The target is a DUF3718 domain-containing protein from Gammaproteobacteria.

Target sequence: MKSFILGSLIAATAVAGVSFSQPAKAQNELALSLCTYVQGDDTMRLRKKLRDSRVRMRDVYSGIQCNGQSLLQFAMTNGSNEIGTFMVGRLSVDDLASSGDYQWAQQNGHGGSPIAAAIKERAGL

Starting nanobody, numbered sequentially along the chain: QVQLVETGGGLVQPGGSLKLSCAASGSISNFFLMGWYRQAPGKQRELVATMNDSDLTPSEDSVKGRFTISRDNAKNTVYLQMNSLKPEDTAVYYCNAVSKSPSGEKYWGQGTQVTVSS

Every structure and every effect on binding described here is a computational prediction, not a measurement.

The first design makes the substitution P58M in CDR2, where the binder's proline rests against target L32. Relative to the incumbent (the best design so far, here the starting nanobody), P58M is predicted to bind far worse. The methionine touches target A31 and L32, but the binder adopts a different pose. The local contacts do not explain the loss, and P58 stays.

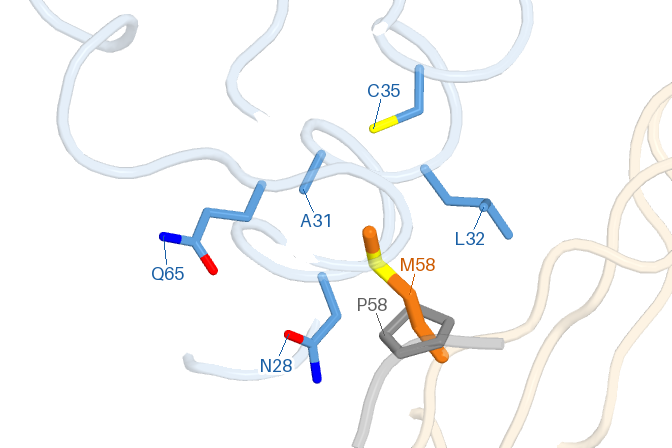
P58M near target A31 and L32, with the old binder laid onto the new pose, the old side chain in gray, the new one in orange and target residues in blue. Dashes in these pictures mark polar contacts in a single prediction; only those that persist from model to model count as bonds in the text.

L33F replaces a CDR1 leucine that packs against target F74. The predicted affinity of this variant comes out far behind the incumbent's. The phenylalanine keeps F74 and reaches target Q39, but binder K106 loses its hydrogen bond to the Q39 backbone. The ring may crowd this region, and it is not retained.

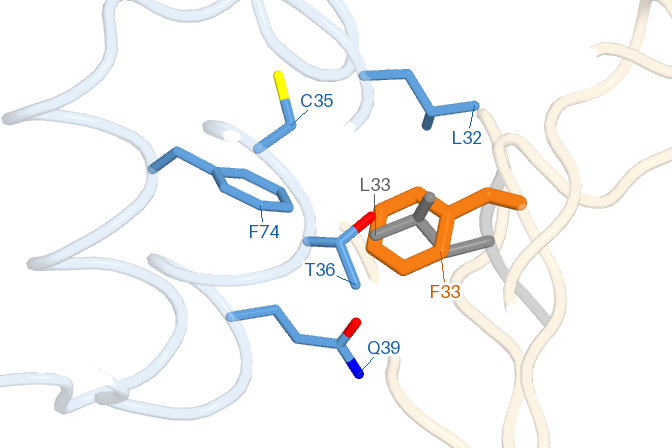
L33F with target T36, Q39 and F74.

L33W puts tryptophan in place of the same leucine beside target F74. The substitution is expected to impair binding severely. The model finds no reliable arrangement of the complex, which is consistent with limited room for an aromatic ring here. The incumbent stands.

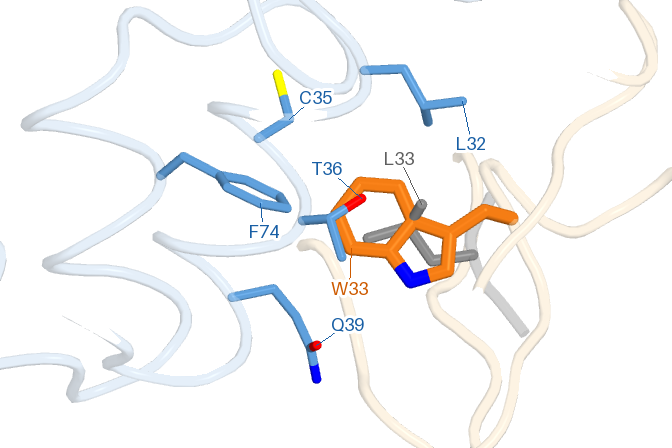
L33W with target T36, Q39 and F74.

The next design combines L33K, L56R, G104D and K106R. Binder L33 contacts target F74, and L56 in CDR2 lies against target N28, E29 and L32. In CDR3, G104 grazes target N67 and T77, while K106 packs on target Q39 and hydrogen-bonds to its backbone. In predicted binding, the advantage goes to the incumbent by a wide margin. The variant has no dependable pose. Placing charges at formerly hydrophobic contacts may be costly, but no single substitution can be blamed.

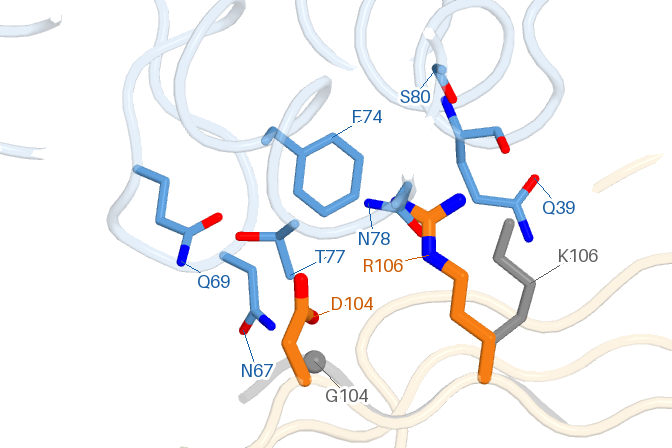
K106R and G104D near target Q39, N67 and T77, with the variant laid onto the earlier pose.

L33T, V98E, G104Y and K106H are then made together. Binder L33 and the CDR3 residue V98 both touch target F74, V98 and K106 both touch target Q39, and G104 skims target N67 and T77. For this variant, the computed affinity declines sharply, and its placement on the target is uncertain. Trading both aliphatic neighbors of F74 for polar or charged residues is a possible cause, though untested in isolation. The whole set is dropped.

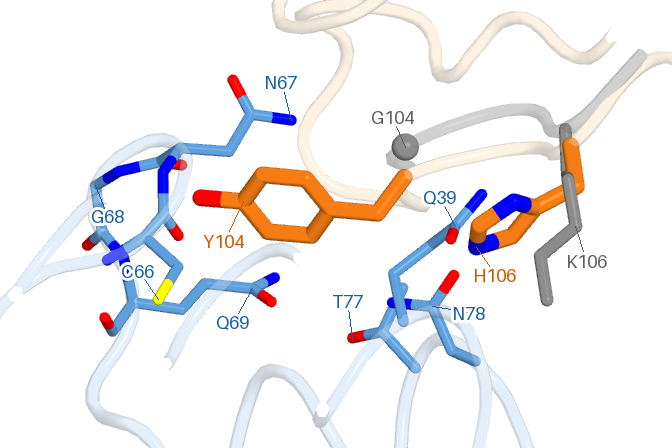
G104Y and K106H near target Q39, N67, Q69 and T77, with the variant laid onto the earlier pose.

T50L alters a CDR2 threonine that both packs against and hydrogen-bonds to the helical target residue T36. With this substitution, predicted binding goes down steeply, and no trustworthy pose emerges. Leucine is larger and has no hydroxyl, so it probably forfeits both the close fit and the hydrogen bond. T50 stays.

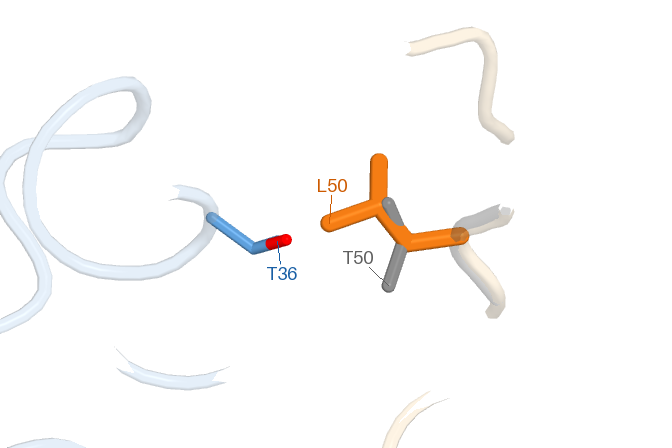
T50L beside target T36, with the variant laid onto the earlier pose.

V98L lengthens the binder side chain that lies against target Q39 and F74. Relative to the incumbent, V98L is predicted to bind better. Leucine keeps both partners and may fit against them more closely. The contacts do not readily explain the gain, since binder Y37 loses its hydrogen bond to target Q39, binder L47 its backbone hydrogen bond to target R45, and binder L56 its packing on target E29. This design becomes the incumbent.

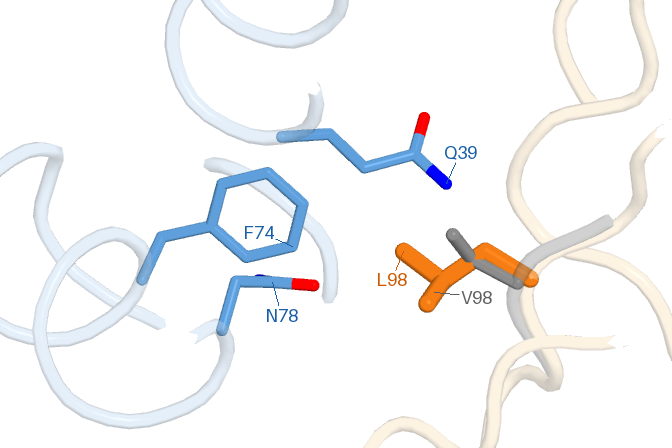
V98L with target Q39, F74 and N78.

P102V changes a CDR3 proline whose backbone hydrogen-bonds to Q69 in a target loop. The variant's modelled affinity comes out far behind the incumbent's. Valine only brushes target Q69 and T77, and the hydrogen bond is gone. Proline restricts the backbone and may help present it to Q69 in this design, so it remains.

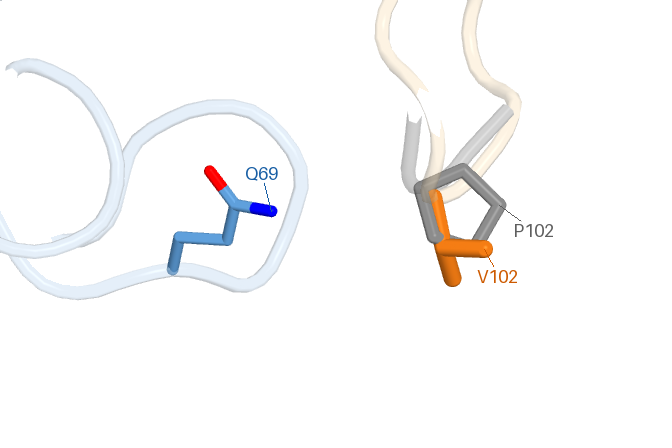
P102V beside target Q69.

L56V shortens a binder residue that now makes only glancing contact with target E29 and L32. The substitution is predicted to improve binding. Valine touches the same residues just as lightly, so the contacts offer no explanation. L56V joins V98L in the incumbent.

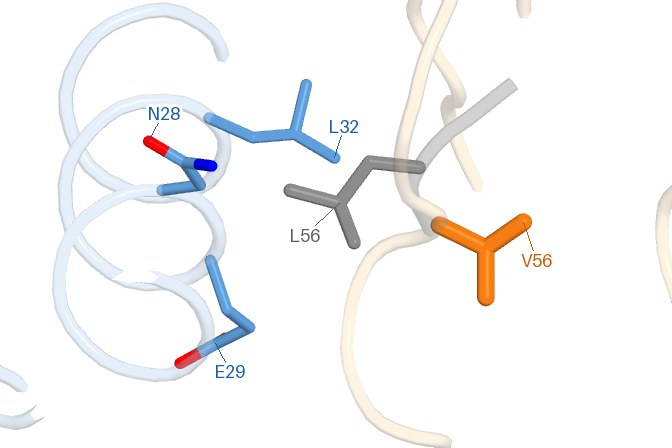
L56V with target N28, E29 and L32.

L33G removes the binder's leucine side chain, which in the current model rests on target Q39. In computed binding, the incumbent holds a large advantage. The variant cannot be placed with confidence. Glycine probably leaves a gap and loosens CDR1, suggesting that this position needs some bulk. L33 is kept.

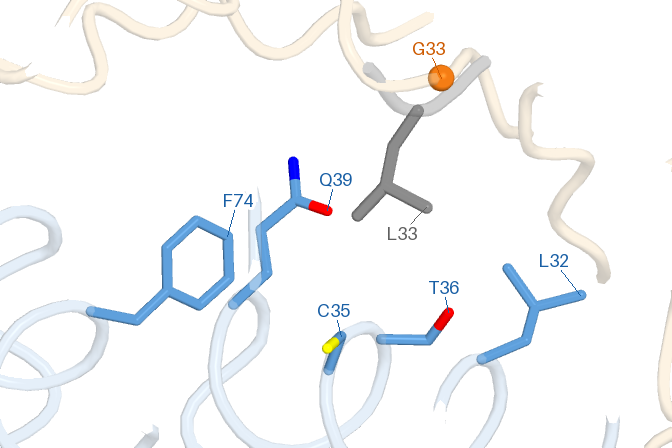
L33G with target T36, Q39 and F74.

F32I replaces a CDR1 ring that packs against target C35, C66, N67 and F74. For this variant, the predicted affinity falls a long way. Isoleucine retains N67 and F74 but loses the cysteines. The backbone hydrogen bond to target N67 shifts from binder S99 to K100, while binder L98 and K106 gain contact with target Q39 and N78, respectively. A branched aliphatic residue apparently covers this patch less well than the ring, and the incumbent is unchanged.

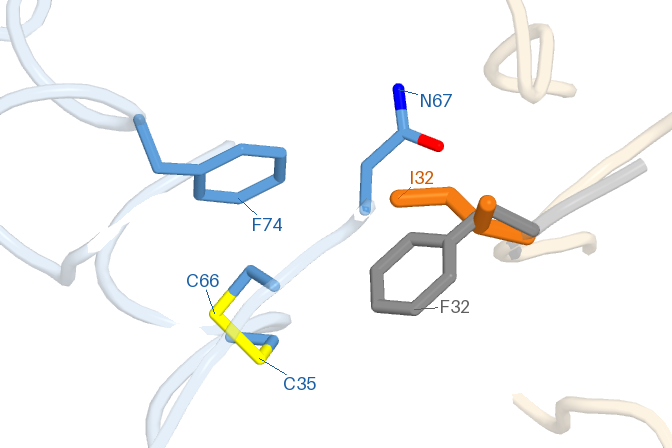
F32I with target C35, C66, N67 and F74.

Another design combines L33I, P58F, L98V and P102G. In the incumbent, binder L33 touches target Q39, P58 touches target E29, L98 touches target F74, and P102 hydrogen-bonds through its backbone to target Q69. With these substitutions, predicted binding stays about where it was. Binder I33 meets target C35 and F74, V98 meets target Q39, and F58 spreads over target E29, L32, S33 and Y37. Binder E46 gains a salt bridge to target R45, but G102 has no lasting contact and binder S99 loses its bond to target N67. Gains on the helix may offset losses on the loop. None of these substitutions is carried forward.

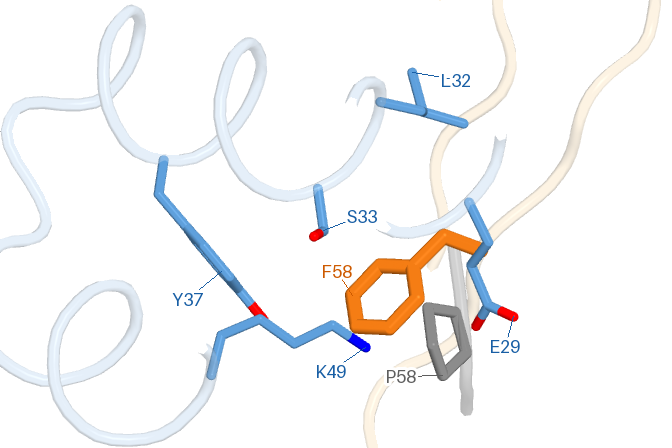
P58F with target E29, L32, S33 and Y37.

F32H, N52F, S101D and K106Q form the next design. Binder F32 covers target C35, C66, N67 and F74, and N52 in CDR2 touches target L32. In CDR3, the S101 backbone hydrogen-bonds to target N67, and K106 packs on target Q39. Relative to the incumbent, this design is expected to bind far worse, and no credible pose is found. The more polar ring at 32 or the added bulk at 52 could contribute, but the effects cannot be separated. The set is discarded.

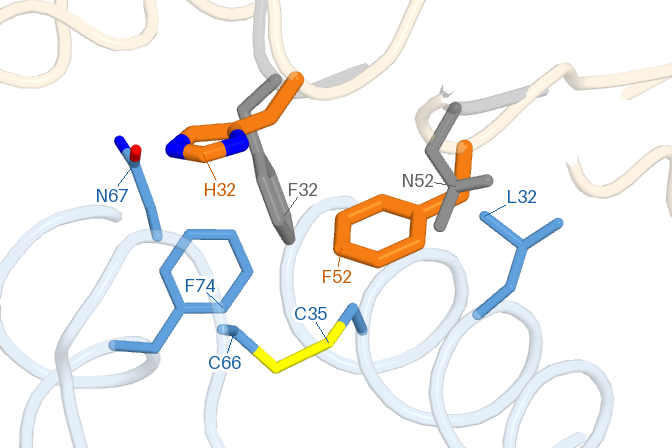
F32H and N52F near target L32, C35, C66, N67 and F74, with the variant laid onto the earlier pose.

F32Y, P58M, L98S and G104Y are made together. Beforehand, binder F32 lies against target C35, C66, N67 and F74, P58 against target E29, and L98 against target F74, while G104 scarcely reaches target N67. The predicted affinity of the variant comes out ahead, and it becomes the incumbent.

Binder Y32 gives up C35 but keeps its other partners and hydrogen-bonds to the N67 backbone. Binder Y104 packs on target N67, Q69 and T77, and hydrogen-bonds to Q69 and the N67 backbone. Binder S98 hydrogen-bonds to target Q39 as binder N96 ceases to, and M58 lies along target E29, S33 and Y37. Framework residues E46 and L47 engage target R45 through a salt bridge and a backbone hydrogen bond. Tyrosine plausibly suits the polar target loop because it offers both a flat surface and a hydroxyl. No substitution earns individual credit, however, and P58M and G104Y each appeared earlier in poorly performing designs, so context probably matters.

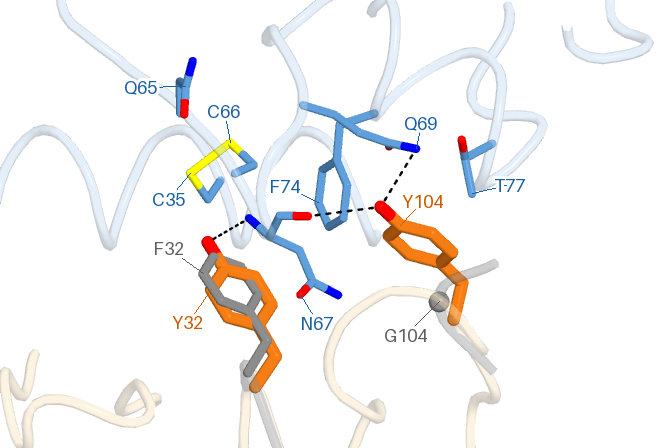
F32Y and G104Y with target C66, N67, Q69, F74 and T77.

The following design combines Y32W, L33G, M58L and S98G. Binder Y32 packs on target C66, N67 and F74 and bonds to the N67 backbone, M58 contacts target E29, S33 and Y37, and L33 and S98 both engage target Q39. Together, the substitutions are predicted to impair binding greatly. W32 regains target C35 but lacks the hydrogen bond, and L58 touches target L32, S33, T36 and Y37. Neither glycine holds a steady contact, and binder E46 and L47 lose their bonds to target R45. L33G, already harmful alone, is a likely contributor. The incumbent is retained.

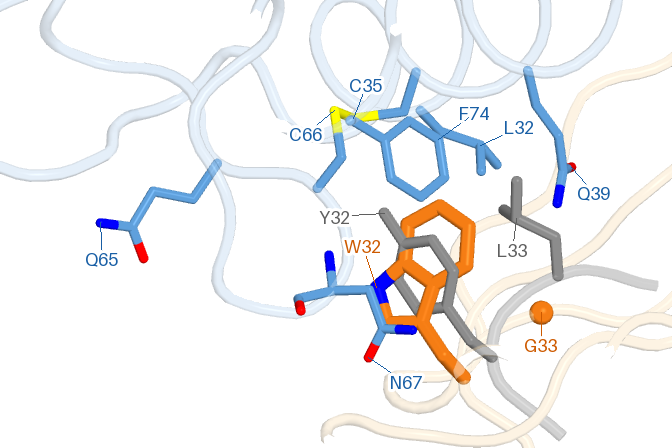
Y32W and L33G with target C35, Q39, C66, N67 and F74.

The best design overall carries F32Y, L56V, P58M, V98S and G104Y. It has a confidently modelled interface and is predicted to bind far better than the starting nanobody.

Its sequence is: QVQLVETGGGLVQPGGSLKLSCAASGSISNFYLMGWYRQAPGKQRELVATMNDSDVTMSEDSVKGRFTISRDNAKNTVYLQMNSLKPEDTAVYYCNASSKSPSYEKYWGQGTQVTVSS

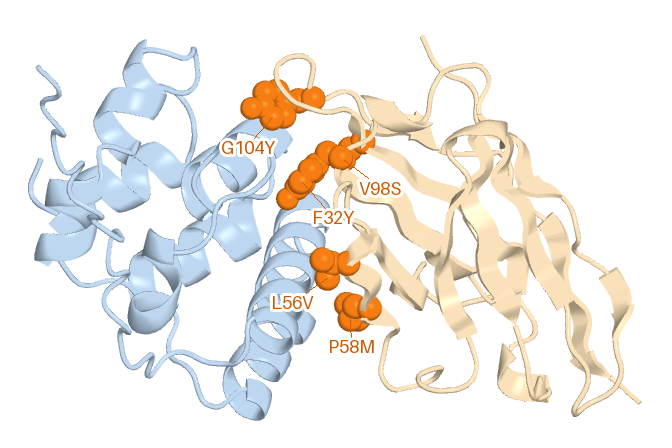
The final complex, with the target in pale blue, the binder in pale orange and side chains that differ from the start as orange spheres.

Against target F74 and the loop around C66, N67 and Q69, the predictions favor phenylalanine or tyrosine at binder position 32, with tyrosine at both 32 and 104 in the best combination. They also favor preserving the CDR3 backbone bonds from S99 and S101 to target N67, and keeping proline at 102 over valine. Near target Q39, binder position 33 appears to need a medium aliphatic side chain, while 98 accepts leucine for packing or, in combination, serine for hydrogen bonding.

Along the target's helical face, the favored binder has a small hydroxyl-bearing threonine at 50 for target T36 and valine at 56 near target L32. Methionine at 58 fits the best combination but is unfavorable alone in the starting design. Acidic framework residues complete the modelled interface, with binder E46 and E60 pairing with target R45, and binder D61 with target K48, though D61 also sits close to the like-charged target D52. The predictions argue against aromatic rings or glycine at binder position 33, isoleucine at 32 and leucine at 50, and more tentatively against charged residues next to target F74.